# A nanobody against a Defence against restriction A C-terminal domain-containing protein

The surface this nanobody covered was a patch of short strands and adjoining loops, rich in aromatic side chains and with backbone groups open to hydrogen bonding. It belongs to a Defence against restriction A C-terminal domain-containing protein from Eubacteriales, of which the sequence used may be a single domain. All structures and effects on binding described here were computational predictions, and none was measured.

Target sequence: MEKNAGYVIRESVLFDNKRGFAIAEHGNPKVPAPFVTWQFAEENGRRDYYWGHYHADEASAQKDFKDRAADYKRMYKVQEVKPRTIAQQMKEAAKLAEADRGRAAPKKTTPDRGDR

Starting nanobody (VHH, 123 residues): AVQLQASGGGFVQPGGSLRLSCAASGFSVSGYVMGWFRQAPGKEREFVSAIMWYDGNTYYADSVKGRFTISRDNSKNTVYLQMNSLRAEDTATYYCAAGSKDQPFRPEYYDYWGQGTQVTVSS

In silico complex, binder last:
Amino acid sequence: MEKNAGYVIRESVLFDNKRGFAIAEHGNPKVPAPFVTWQFAEENGRRDYYWGHYHADEASAQKDFKDRAADYKRMYKVQEVKPRTIAQQMKEAAKLAEADRGRAAPKKTTPDRGDR
Amino acid sequence: AVQLQASGGGFVQPGGSLRLSCAASGFSVSGYVMGWFRQAPGKEREFVSAIMWYDGNTYYADSVKGRFTISRDNSKNTVYLQMNSLRAEDTATYYCAAGSKDQPFRPEYYDYWGQGTQVTVSS
Repeated sequence: MEKNAGYVIRESVLFDNKRGFAIAEHGNPKVPAPFVTWQFAEENGRRDYYWGHYHADEASAQKDFKDRAADYKRMYKVQEVKPRTIAQQMKEAAKLAEADRGRAAPKKTTPDRGDR
Repeated sequence: AVQLQASGGGFVQPGGSLRLSCAASGFSVSGYVMGWFRQAPGKEREFVSAIMWYDGNTYYADSVKGRFTISRDNSKNTVYLQMNSLRAEDTATYYCAAGSKDQPFRPEYYDYWGQGTQVTVSS
């Protein structure tokens, strides 16, 4: 079960430029916004989540999640990553040191001050 | 040195209005989550409002929705809280804060804090 900032990741979409979107739910329902959508960047099997939209209810978060992913796909002309075969996984592991650039992944501990 | 200077507090009757200002120096407000928190005597510091730098989205505590408006003026490096229809329960010290973690609701995600400005709502 993946968590970020106290929110449990419920669903995600990964695109072929190593960017994606996630929807998450907070473990404590008493927080002001129990639901969030994030964009993320994936590198070396790790995801860095940023640019959260915080929601009071699941329906608005689900709509936002789908809209963000669809808008991003249309704007950047990317495709959703499909389940990989074992041969595809081995080929991608061989490319480890040469990972293709999409956008530079921001660091989890450093603010993204307009360079995303 | 990083500073947040909160001002604009005062005494006001119920139903009145105040505008708080939070002037920042040593960093640009355009790159941080800017938030307002408040603390009444004997109570824990609570979230009031925040404005996100990356999309301009704003968030409000349920107790202030529809009455308070957060805004940001990047040219003056200042964040504002317009407080309308004030009630006695809005009486508190109001603090502005800046955070780098893109998490608006929790004080532990804010790196810099102002000294606060007092708001007193009384007949």

Numbering runs sequentially along each chain and follows no antibody scheme. Both chains have a tyrosine at position 54.

In the starting design, target Y54 was the hub. Binder Y59 in CDR2 and P104 and F105 in CDR3 lay against it, and the backbone of binder D102 hydrogen-bonded to it. Nearby, binder Y54 rested on target W51 and bonded to the backbone of target G52, while binder D55 bonded to target H53. Binder Y32 and W53 met the target's charged C-terminal tail around R113. Each step made one substitution in the running best and was ranked against it.

## CDR3 and CDR2 along the target's strands

Step 1 placed D102S in the binder's CDR3: predicted binding was down against the running best. The aspartate had bonded to target Y54 through its backbone, and the serine variant could not be placed reliably on the target. Serine has the same backbone groups, so the loss suggests that the aspartate side chain mattered too, perhaps by holding the loop in shape.

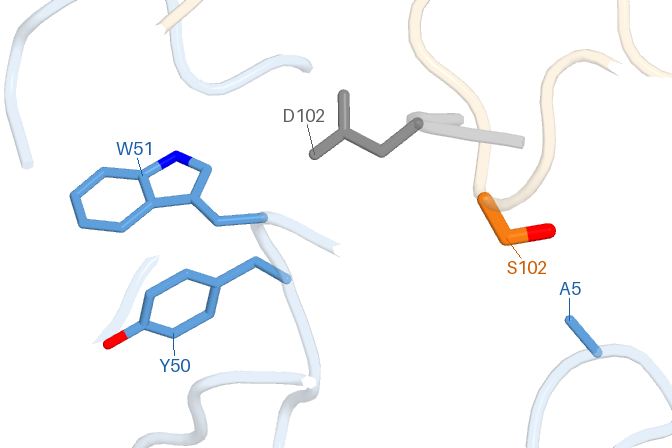
D102S laid onto the earlier design's pose, with the old side chain in gray, the new one in orange and target A5, Y50 and W51 in blue. Only one of the repeated predictions is pictured each time, with dashes for its possible hydrogen bonds; the text follows the consensus of the predictions, so the two can differ.

Step 2 was variant S100Y, also in CDR3; its computed affinity decreased relative to the running best. The serine had made no consistent contact with the target, and the tyrosine variant had no dependable pose. A large ring may be hard to fit at this point in the loop, but the contacts did not explain the result.

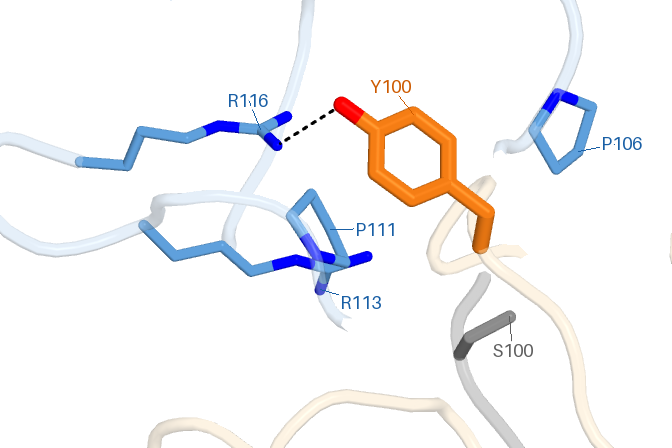
S100Y on the binder, with target P106, P111, R113 and R116.

In step 3, modeling suggested that, upon K101N, the binder lost affinity for the target. This CDR3 lysine also lacked a lasting partner, and the variant's placement was uncertain. The substitution shortened the side chain and removed a positive charge, though no lost contact accounted for the decline.

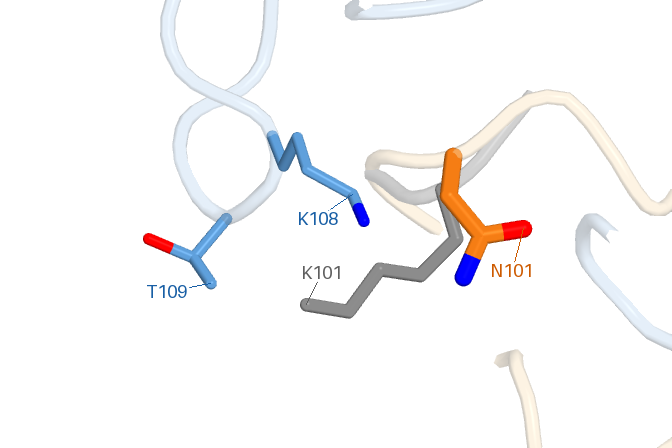
K101N laid onto the earlier design's pose, with target K108 and T109.

Y59M, in CDR2 at step 4, appeared detrimental to predicted binding. The tyrosine had both leaned on target Y54 and hydrogen-bonded to its backbone, whereas methionine gave no trustworthy pose. Methionine is hydrophobic but has neither a flat ring nor a hydroxyl, so it probably could not fill both roles. The starting design remained the running best.

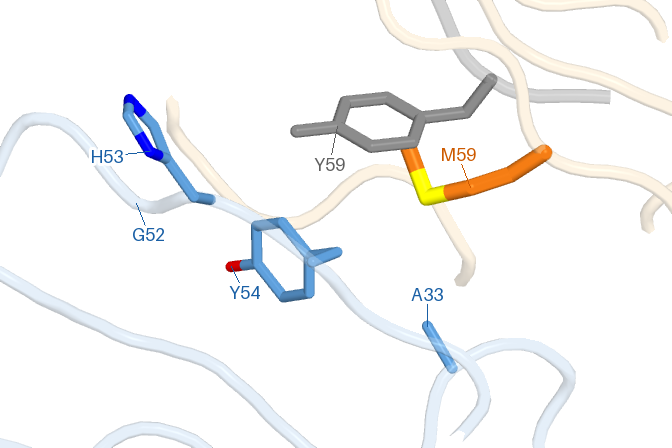
Y59M on the binder, with target A33, G52, H53 and Y54.

## The target's N-terminal loop and C-terminal tail

In step 5, the Q103I variant's predicted affinity for the target increased. The CDR3 glutamine had only grazed target A5 and Y54, while isoleucine settled against A5. A branched hydrocarbon is plausibly a better neighbour for an alanine methyl group than a polar amide is. Q103I was carried forward.

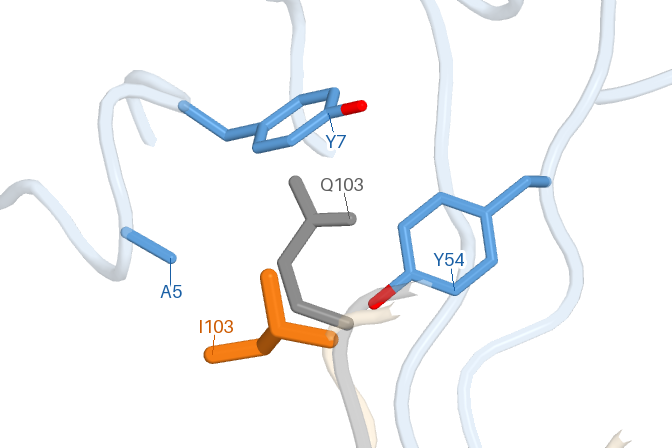
Q103I on the binder, with target A5, Y7 and Y54.

With G31T introduced into CDR1 at step 6, the modeled affinity of the binder rose. The glycine backbone had hydrogen-bonded to target R113, and the threonine backbone bonded to target K107 instead. Since both bonds used the binder's main chain, threonine may have acted by restricting the loop's flexibility, although the change of partner alone did not explain the gain. G31T joined Q103I in the running best.

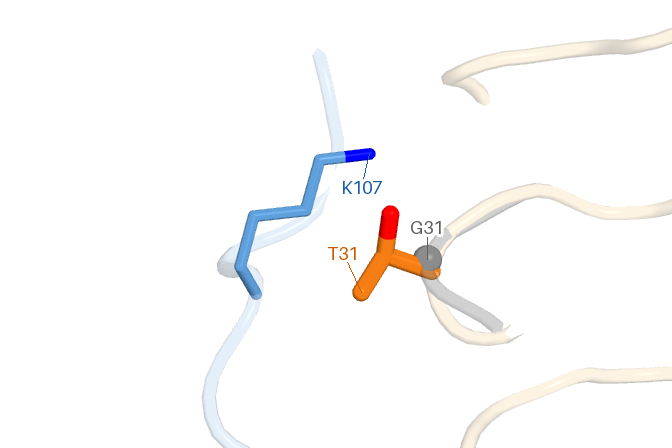
G31T, with the old binder laid onto the new pose and target K107 drawn.

## Around target W51 and Y54

Step 7 put D102E on the binder: predicted binding was sharply down against the running best. By now D102 hydrogen-bonded to the backbone of target W51 and touched target A105, while keeping its own backbone bond to target Y54. The glutamate variant found no reliable pose. Charge was conserved, which suggests that reach mattered, as one extra methylene could carry the carboxylate past its backbone partner.

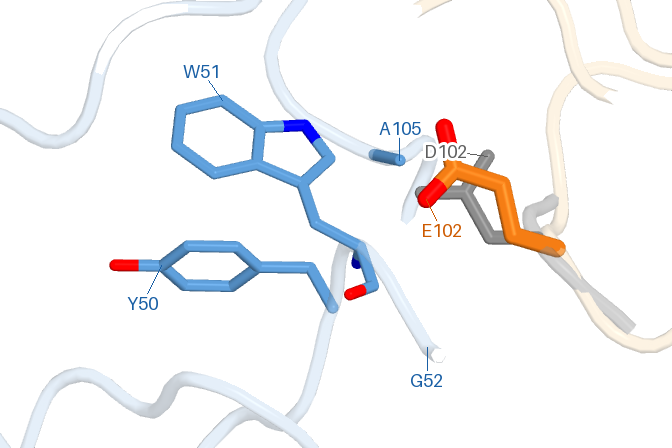
D102E laid onto the earlier design's pose, with target Y50, W51, G52 and A105.

Step 8 was variant M52E in CDR2; its expected affinity decreased greatly relative to the running best. The methionine had made only glancing contact with target Y54, and the variant could not be positioned with confidence. So light a contact hardly explains so large a loss. One possibility is that a charge was costly beside the aromatic centre of the interface.

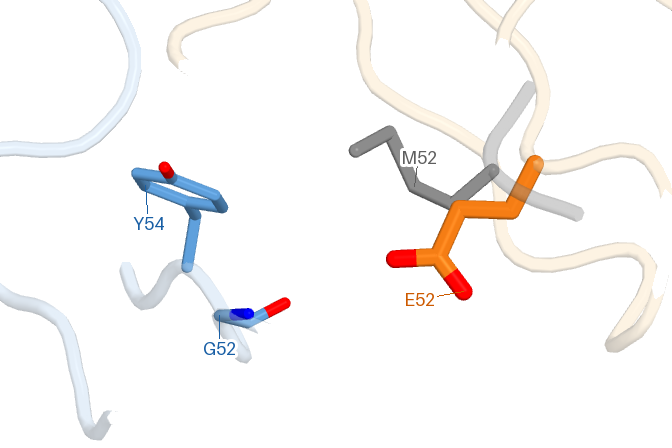
M52E laid onto the earlier design's pose, with target G52 and Y54.

## CDR3 against the target's loops

In step 9, modeling suggested that, upon Y109V, the binder lost much of its affinity. Binder Y109 had rested against target A5, the residue that I103 also covered, and with valine the binding mode was unresolved. Valine is nonpolar but much shorter, and it probably could not span the distance to the alanine.

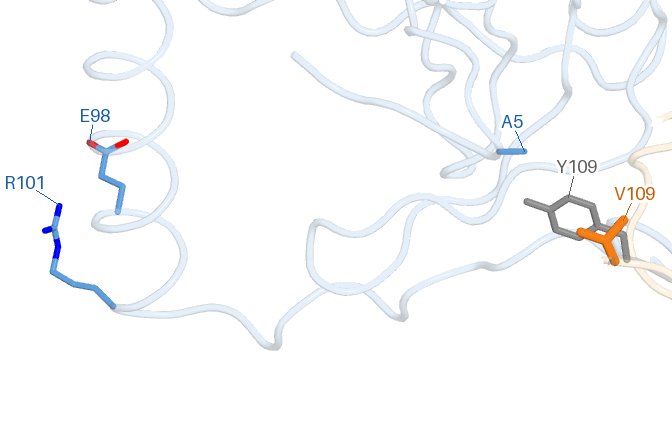
Y109V on the binder, with target A5, E98 and R101.

Y109E, in step 10, appeared highly detrimental to computed binding. Again the tyrosine's contact with target A5 gave way to an uncertain pose. With both a small hydrophobe and a longer acid faring poorly, the likeliest reading is that the broad aromatic ring was needed, either to cover A5 or to support CDR3.

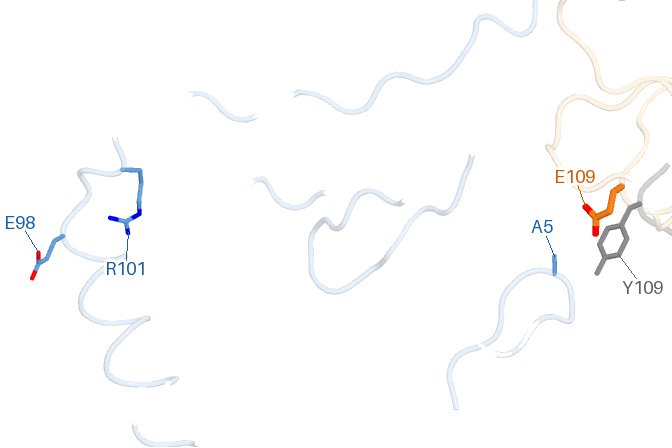
Y109E on the binder, with target A5, E98 and R101.

In step 11, the F105H variant's predicted affinity decreased steeply. The phenylalanine had nestled among target P32, A33 and Y54, bridging a loop and a strand, and the histidine variant had no well-defined placement. Histidine keeps a ring but is smaller and more polar, which probably suited this largely nonpolar site poorly.

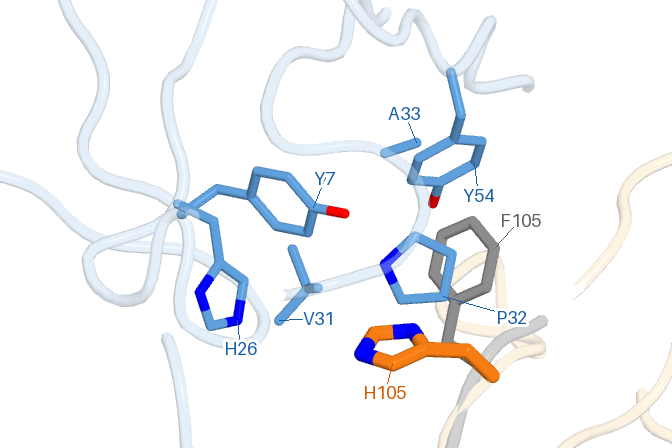
F105H laid onto the earlier design's pose, with target residues including P32, A33 and Y54.

With I103R introduced at step 12, the binder's modeled affinity fell a long way. Isoleucine had sat against target A5, while arginine yielded no credible pose. Of the side chains seen here, isoleucine ranked above both polar glutamine and charged arginine, consistent with a preference for a compact hydrophobe beside the alanine.

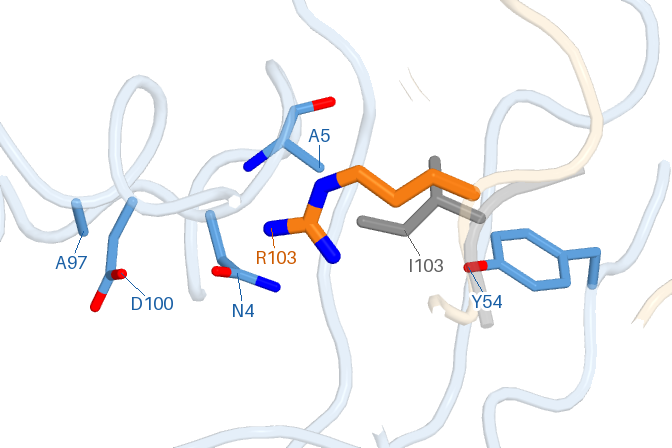
I103R laid onto the earlier design's pose, with target N4, A5, Y54, A97 and D100.

## The backbone of target W51

Step 13 placed D102M on the binder: computed binding was far below that of the running best. The aspartate's hydrogen bonds to target W51 and Y54 and its contact with target A105 were replaced by no arrangement that could be trusted. Methionine offers nonpolar surface, but it is a poor stand-in for a carboxylate as the partner of a backbone amide.

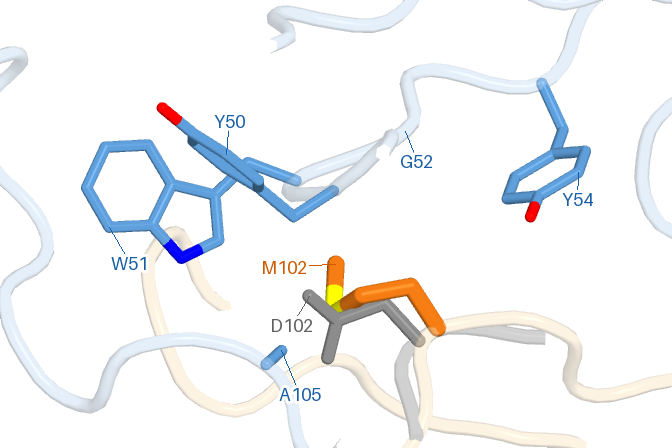
D102M laid onto the earlier design's pose, with target Y50, W51, G52, Y54 and A105.

Step 14 was variant D102F; its predicted affinity decreased severely relative to the running best. Despite the aromatic target residues nearby, phenylalanine gave no secure pose in place of the same aspartate contacts. Serine, glutamate, methionine and phenylalanine had all ranked below aspartate, suggesting that the position needed short reach and a carboxylate together. The running best still carried only Q103I and G31T.

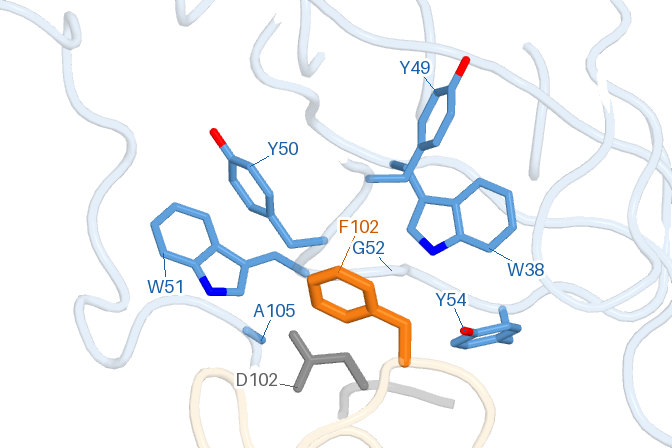
D102F laid onto the earlier design's pose, with target residues including W38, Y50, W51 and Y54.

## The CDR3 and CDR1 flanks

In step 15, modeling suggested that, upon R106F, the binder gained a great deal of affinity. The CDR3 arginine had held no stable contact, whereas phenylalanine lay against target H26, on a strand, and V31, in a loop. The ring probably extended the nonpolar contact that neighbouring binder F105 made at target P32 and A33. R106F was carried forward.

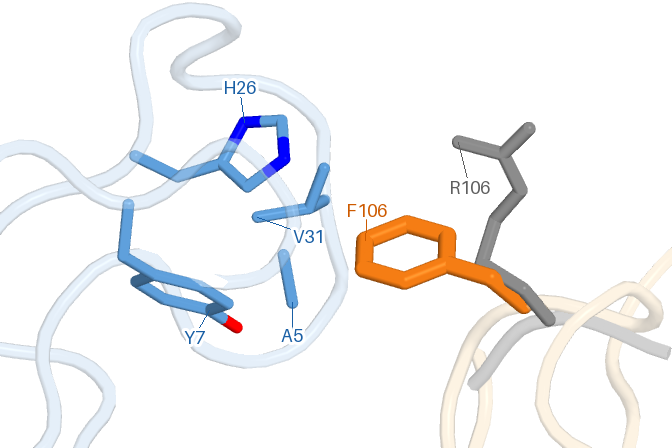
R106F on the binder, with target A5, Y7, H26 and V31.

T31E, in CDR1 at step 16, appeared inconsequential for predicted binding. In this running best, T31 no longer had a persistent target partner, and glutamate found none either. Elsewhere, binder Y54 picked up a contact with target R116, without evident benefit. Position 31 probably faced solvent by this stage, and the threonine was kept.

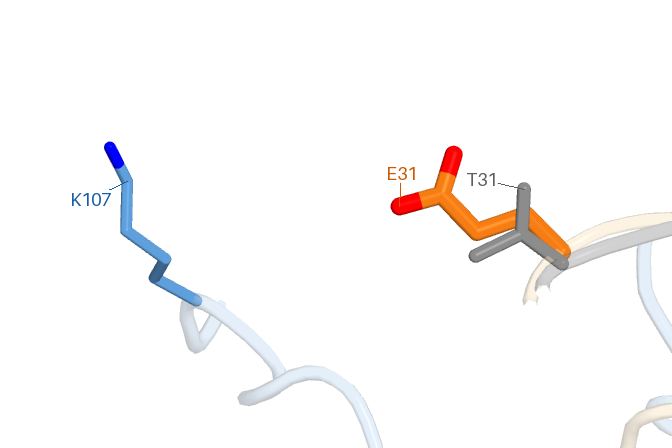
T31E on the binder, with target K107.

## The whole interface

The best design of the series carried G31T, Q103I and R106F. Its predicted binding ranked far above that of the starting design, and its interface was modeled with confidence.

Final nanobody: AVQLQASGGGFVQPGGSLRLSCAASGFSVSTYVMGWFRQAPGKEREFVSAIMWYDGNTYYADSVKGRFTISRDNSKNTVYLQMNSLRAEDTATYYCAAGSKDIPFFPEYYDYWGQGTQVTVSS

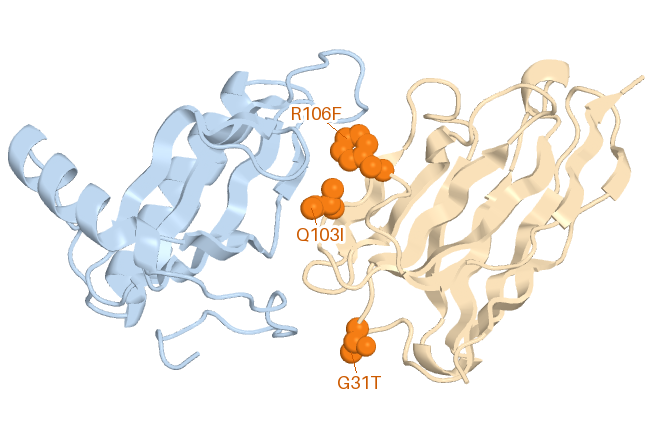
The whole final complex, with the target in pale blue, the binder in pale orange and the side chains changed by G31T, Q103I and R106F as orange spheres.

The predictions favored a binder that combined hydrogen bonds to the target's backbone with close packing around target W51 and Y54. Binder D102, Y54 and Y59 bonded to the backbone of target W51, G52 and Y54, respectively, and binder P104 lay against target Y54. Position 102 preferred aspartate to every alternative tried, and position 59 preferred tyrosine to methionine. Binder Y54 and P104 were never varied, nor was framework F47, which met target P32, so their preferences remained untested.

Around that centre, the predictions favored hydrophobic and aromatic CDR3 side chains: isoleucine at 103 and tyrosine at 109 over target A5, phenylalanine at 105 among target P32, A33 and Y54, and phenylalanine at 106 against target H26 and V31. Binder position 31 did better with threonine than with glycine and later tolerated glutamate. The substitutions to avoid, on these predictions, were arginine at 103, glutamate at 52 or 109, a short side chain at 109 and a polar ring at 105. Binder S100 and K101 also ranked above the one replacement tried for each, so a residue with no target contact was not necessarily free to change.